User: Which surface of the target, a DUF1033 family protein from Bacillota, does this 73-residue minibinder cover?

Target: MAKWNVYLTKGEYEPWWFFEEWETSIQADYSFSEKEQALAKYQELAEELLRNYPNHQTKKDCILAAWNEEEIEYCEDCEDDIQTFHGLILFLDGEVYQPTPEEKETIFKTVLTFA

Starting binder: MKISEERAEKIYRIMRKIVKLAEKAIKKGVLEEELVEELSEIRSILKKRGENLPLSYSILRKYLRVFDDILEN

Backbone model:
């Protein structure tokens, strides 16, 4: 049985780095056994992020970073300002999902080509 | 300017991760020659751990931006 996870993240780095303990950045985990439900949730959340944040970047076809340049937090431990990134990640069985060419042109088109 | 020991350790861990990603890219033949010098700089920083080299989030962000293409945009 397949396991699909749609993660919303919030942290100091873009979501595609997966640095040690990156899982602590997870704010929501939507779990599905059915691909169509996972893709529908992913698309819903992607549209929300694209609507709510002025800056976006996508890597590996389906990992989305969104941020507002004014969302900065001072870090006393590093005496520096830290940019907050919001992320959206799609996993299949614990690995980043790799869309097919057809999916890139349909389901993921908004994330890949949003302007 | 000095950062906490805990924060410095996290930055070093991330720099080690960048080195590992770059080594994978070299094995695949995809690391551009222009990035070899930046990789050498990171290795030097890691080797000189404990010397009075300033480490900051801004310096780490510089290297993340340089190696962004390793992740295949």
């Amino acid at each position: 049985m397949a396991k699909w996870n749609v993660y919303l993240t919030k942290g100091e780095y873009e979501p595609w780095w997966f640095f040690e303990e990156w899982e602590t950045s997870i704010q929501a985990d939507y779990s599905f056994s059915e691909k169509e439900q996972a893709l529908a949730k992913y698309q819903e959340l992607a549209e929300e992020l694209l609507r709510n944040y002025p800056n976006h970047q996508t890597k590996k076809d389906c990992i989305l970073a969104a941020w507002n340049e004014e969302e900065i937090e001072y870090c006393e431990d590093c005496e520096d300002d830290i940019q907050t990134f919001h992320g959206l990640i799609l996993f299949l069985d614990g690995e980043v999902y790799q869309p097919t060419p057809e999916e890139k042109e349909t389901i993921f088109k908004t994330v890949l080509t949003f302007a | 300017m000095k950062i906490s020991e805990e924060r410095a350790e996290k930055i070093y861990r991330i720099m080690r991760k960048i080195v590992k990603l770059a080594e994978k890219a070299i094995k695949k033949g995809v690391l551009e020659e222009e990035l070899v010098e930046e990789l050498s700089e990171i290795r030097s920083i890691l080797k000189k751990r404990g010397e009075n080299l300033p480490l900051s989030y801004s310096i780490l962000r510089k290297y993340l931006r340089v190696f962004d293409d390793i992740l295949e945009n």

Expert: It covers an aromatic, acidic loop region from Glu12 to Glu21, a patch from Cys75 to Ile82, and Lys59, mainly using its first and third helices. All structures and outcomes here are computed, not measured.

User: What is the expected effect of R7E on binding?

Expert: It is expected to diminish binding greatly. In helix 1, binder Arg7 forms a salt bridge with target Glu12 and rests against Asp77 and Cys78. The candidate has no reliable placement, plausibly because those acids repel glutamate.

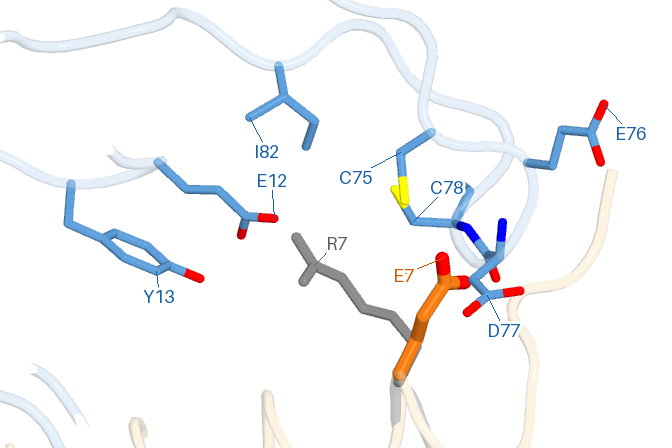
R7E overlaid on the earlier pose, with the old side chain gray, the new orange, and target residues including Glu12 and Asp77 blue. Each close-up shows one of several predicted models, with close polar atoms joined by dashes; a bond that most other predictions lack is treated as absent in the text.

User: Assume R61M is introduced. Is binding predicted to drop?

Expert: No, it's predicted to rise, and this becomes the working design. In helix 3, Arg61 pairs with target Glu14 and touches Phe85; methionine lies against Tyr13 instead. Binder Arg65 takes over Glu14, so the benefit may come from adding nonpolar packing while keeping that acid paired.

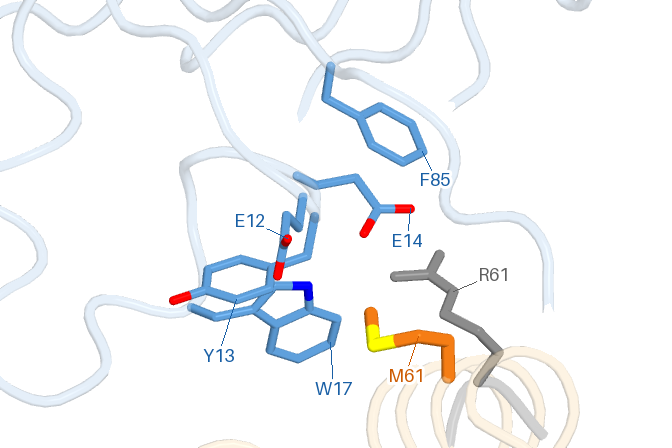
R61M with target Tyr13, Glu14 and Phe85.

User: If we make L64Y, do we lose affinity?

Expert: Yes, predicted affinity falls sharply. Binder Leu64, in helix 3, nestles against target Trp17 and Phe19. Tyrosine yields no convincing complex, perhaps being too bulky and polar for that spot.

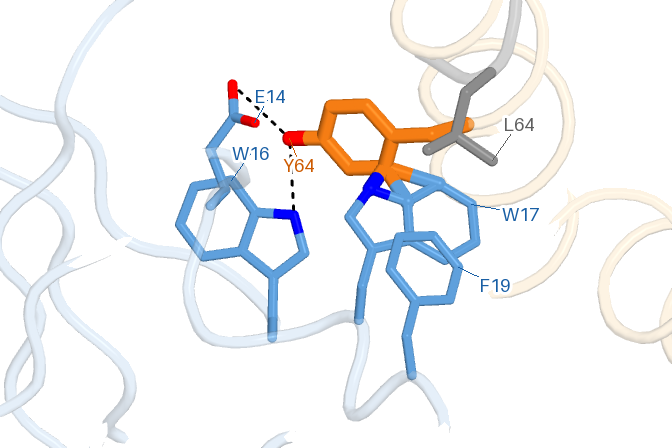
L64Y with target Trp17 and Phe19.

User: Is the M1Q candidate worse at binding than the working design?

Expert: Yes, it is predicted to be worse. The binder's first residue gives up contact with target Cys78 and only grazes Glu79. Binder Tyr57 picks up Cys78, apparently without compensating.

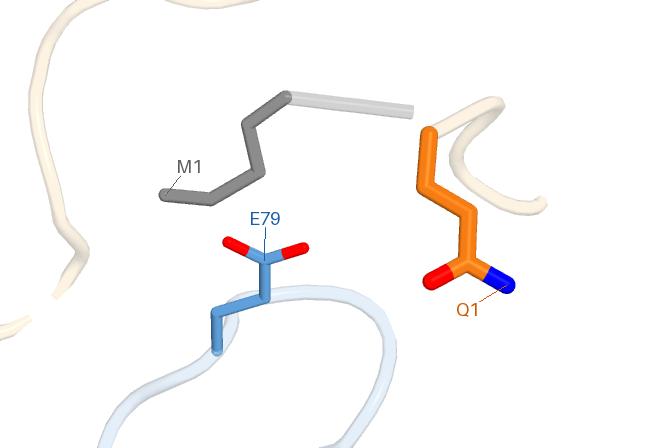
M1Q with target Glu79, the old binder overlaid on the new pose.

User: Is R7M deleterious to binding?

Expert: Yes, it is predicted to be. Methionine still touches target Cys75 and Asp77 but loses Cys78 and the Glu12 salt bridge, suggesting that a long side chain alone cannot replace arginine.

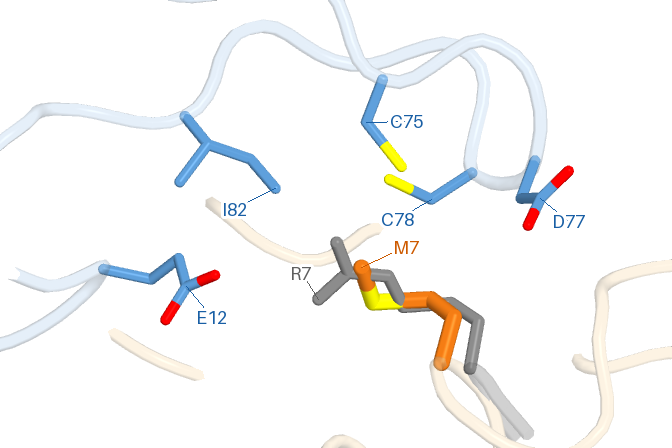
R7M with target Glu12, Cys75, Asp77 and Cys78.

User: What should L64V do to binding?

Expert: It is expected to diminish it greatly, leaving no dependable binding position. Valine may be too short to reach target Trp17 and Phe19, and it suits helices less well. Together with tyrosine's result, this suggests a closely fitted site.

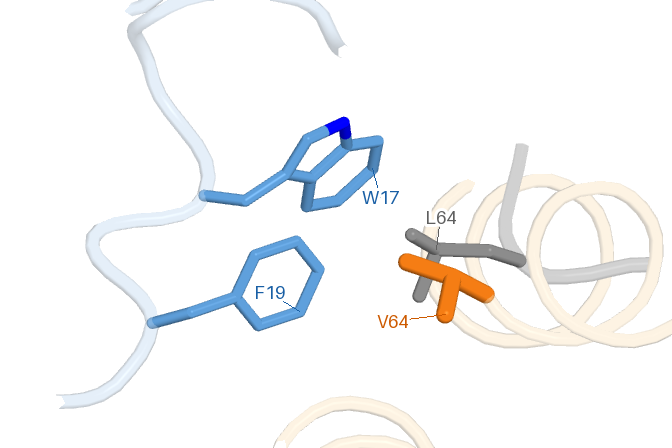
L64V with target Trp17 and Phe19.

User: With S4V, is binding predicted to drop?

Expert: Yes, steeply. Ser4, in the binder's opening loop, hydrogen-bonds to target Asp77. Valine has no hydroxyl to offer that acid, which may explain why no trustworthy complex emerges.

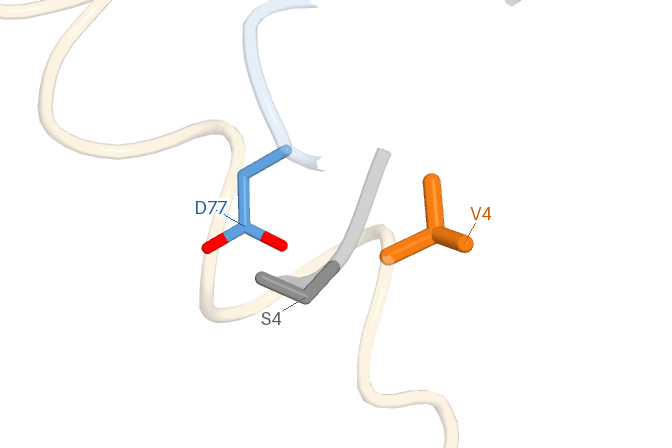
S4V with target Asp77.

User: Do we lose affinity with I14L?

Expert: Yes, computed affinity falls. This helix 1 position keeps target Phe19 and adds Tyr13, but binder Arg13 loses its salt bridge to target Glu20, and binder Leu64 loses target Phe19. The different branching may unsettle nearby contacts.

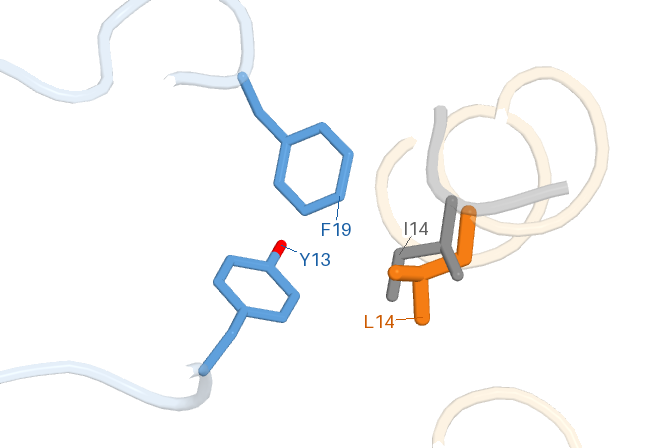
I14L with target Tyr13 and Phe19.

User: Does the D68V candidate bind worse than the working design?

Expert: Yes, far worse in the prediction. Binder Asp68, in helix 3, touches target Trp17 and forms a salt bridge with Lys59. The valine candidate cannot be placed reliably, possibly for lack of that charge pair.

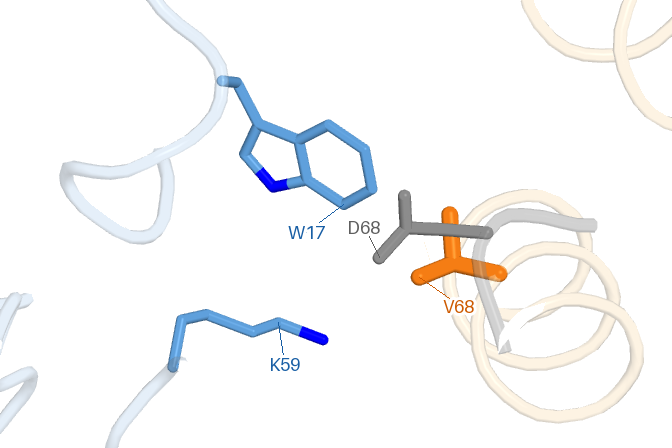
D68V with target Trp17 and Lys59.

User: Is E72D deleterious?

Expert: Yes, modelled binding weakens. At the end of helix 3, Glu72 only brushes target Lys59, whereas aspartate forms a salt bridge with it. Binder Tyr57 also gains target Cys78. These added contacts don't explain the decline.

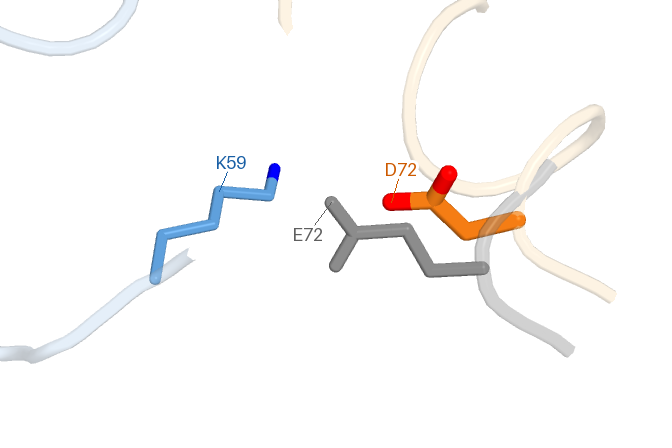
E72D with target Lys59.

User: What effect is expected from K48N?

Expert: It is expected to enhance binding, and joins R61M in the working design. Neither side chain at this helix 2 position steadily touches the target, so the contacts offer no explanation.

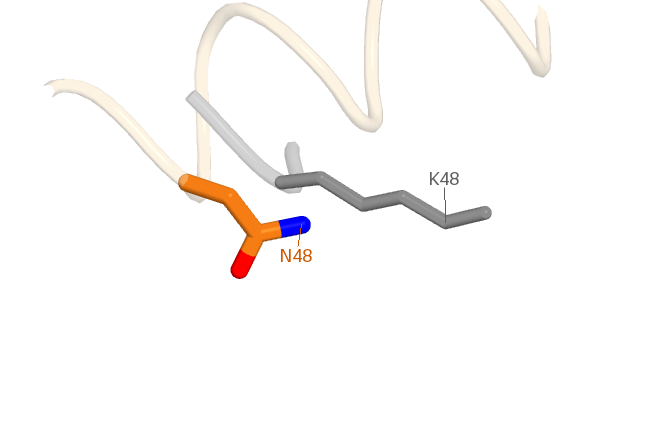
K48N, with no target residue near enough to draw.

User: Assume E72D is introduced on this new background. Is binding predicted to drop?

Expert: Yes, it is predicted to drop again. This time neither residue has a lasting target contact, and the cause remains unclear.

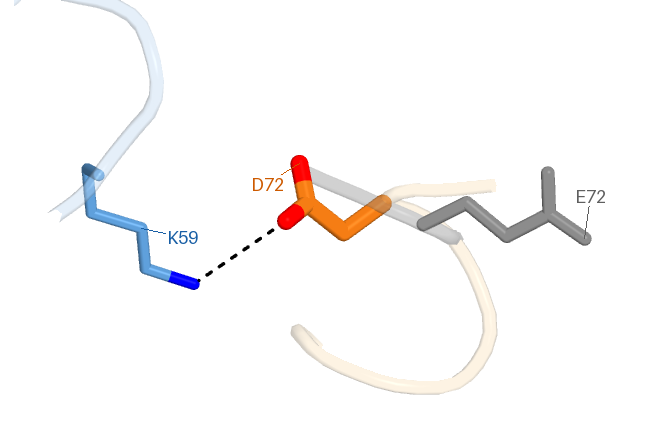
E72D with target Lys59.

User: If we make Y57R, do we lose affinity?

Expert: No, we gain predicted affinity, and the replacement is carried forward. In helix 3, arginine keeps tyrosine's hydrogen bond to the target Glu12 backbone and its contacts with Cys78 and Ile82. It leaves Asp80 and adds a salt bridge to Glu12.

Binder Lys10 and Arg16 now pair with target Glu12 and Glu20 respectively, and binder Ile14 reaches target Tyr13. Binder Ser56 and Ser58 lose hydrogen bonds to target Asp80, but better charge matching with the acidic loop probably outweighs that.

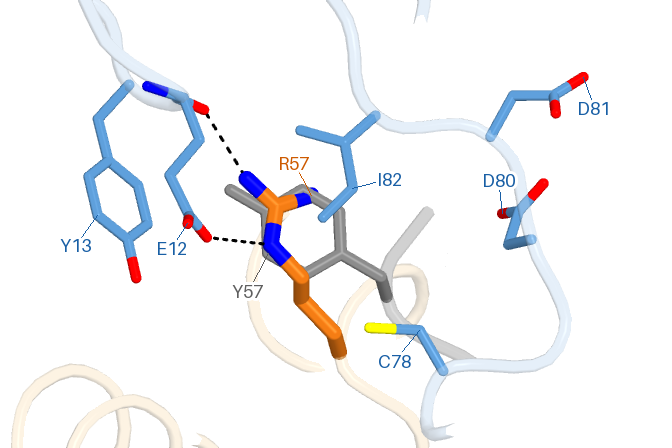
Y57R with target Glu12, Cys78, Asp80 and Ile82.

User: Is the R7F candidate worse than this working design?

Expert: Yes, its predicted binding is much worse. Phenylalanine touches target Asp77 and Cys78 but loses Cys75 and the Glu12 salt bridge. Binder Ile3 and Ser4 each lose a contact with target Asp77, and binder Arg13 loses its bridge to target Glu21. The rigid, uncharged ring may disturb how the binder sits.

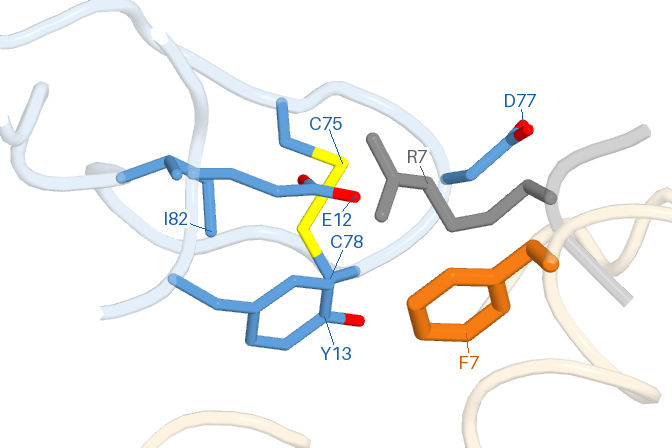
R7F with target Glu12, Cys75, Asp77 and Cys78.

User: Is R13L deleterious?

Expert: No, it is predicted to be about neutral, and is not adopted. In helix 1, Arg13 hydrogen-bonds to the target Glu20 backbone and pairs with Glu21; leucine merely leans on Glu20. Binder Arg16 and Met61 also lose target Glu20 and Trp17 respectively. The contacts don't explain why this costs so little.

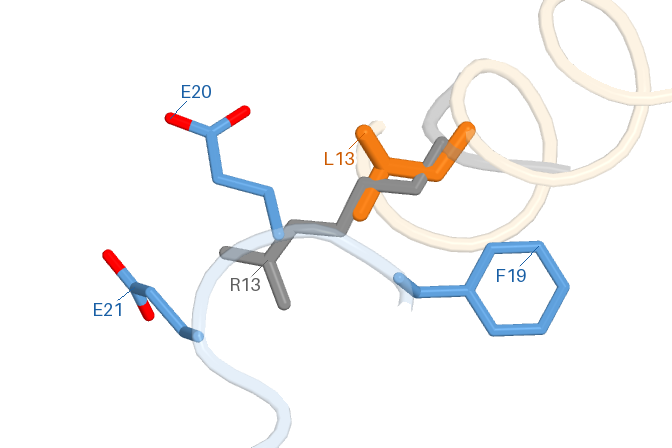
R13L with target Phe19, Glu20 and Glu21.

User: What is the expected effect of F67I?

Expert: It is expected to diminish binding greatly. Binder Phe67, in helix 3, has no persistent target contact, yet isoleucine leaves the complex uncertain. The ring might support the binder's own fold, though the interface contacts cannot show that.

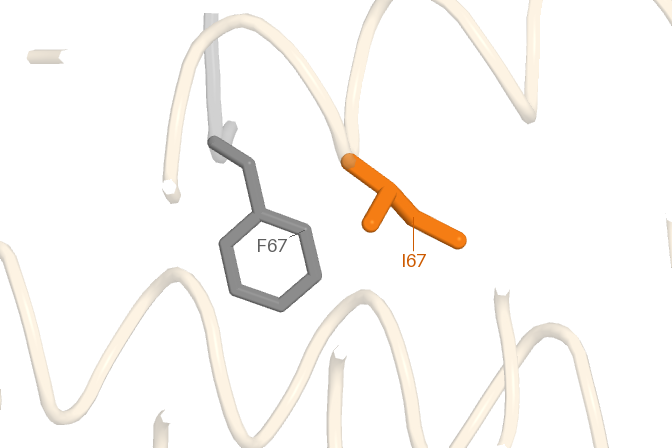
F67I overlaid on the earlier pose, with no target residue near enough to draw.

User: With R13M, is binding predicted to drop?

Expert: No, it is predicted to stay roughly level, and the working design keeps arginine. Methionine trades target Glu20 and Glu21 for Tyr13 and Phe19, so nonpolar packing may offset the lost polar contacts.

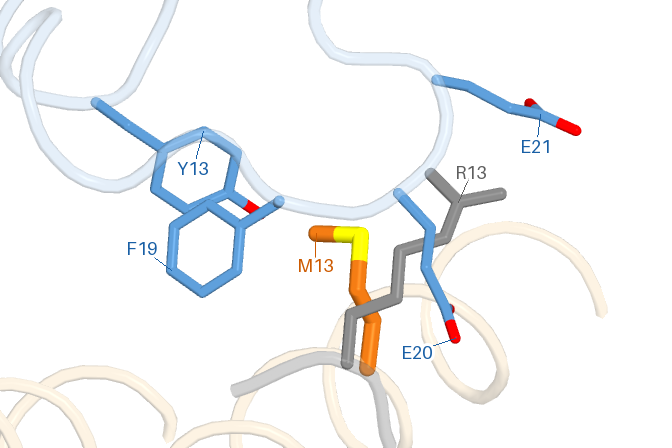
R13M with target Tyr13, Phe19, Glu20 and Glu21.

User: Which design is best overall?

Expert: The one carrying K48N, Y57R and R61M, which is predicted to bind far better than the start, with a confidently modelled interface.

Final binder: MKISEERAEKIYRIMRKIVKLAEKAIKKGVLEEELVEELSEIRSILKNRGENLPLSRSILMKYLRVFDDILEN

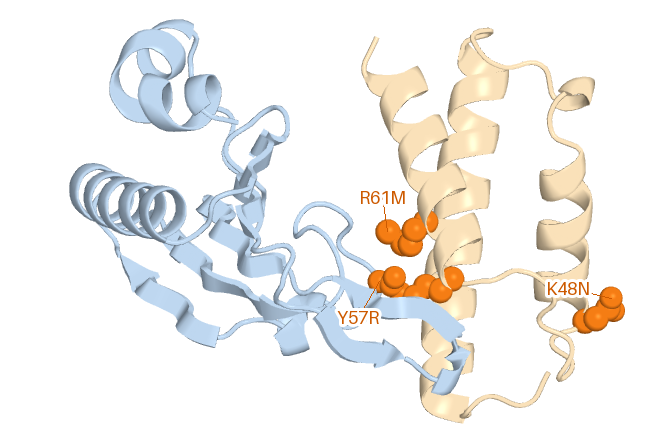
The final complex, with the target pale blue, the binder pale orange and the replaced side chains as orange spheres.

User: What does this target want from a binder?

Expert: The predictions favor positive charge facing its acids: binder Arg7, Lys10 and Arg57 meet target Glu12, and binder Arg65 meets target Glu14. Against the target's Tyr13, Trp17 and Phe19, they favor well-fitted nonpolar side chains, namely binder Ile14, Met61 and Leu64. They also favor a small hydrogen-bond donor at binder position 4 for target Asp77, and an acid at 68 for target Lys59.

Binder Asn48, Phe67 and Glu72 are preferred without steady target contacts, while position 13 tolerates leucine or methionine. The predictions argue against removing the charge at 7 or 68, resizing Leu64, putting valine at 4, or assuming that conservative replacements such as I14L and E72D are harmless.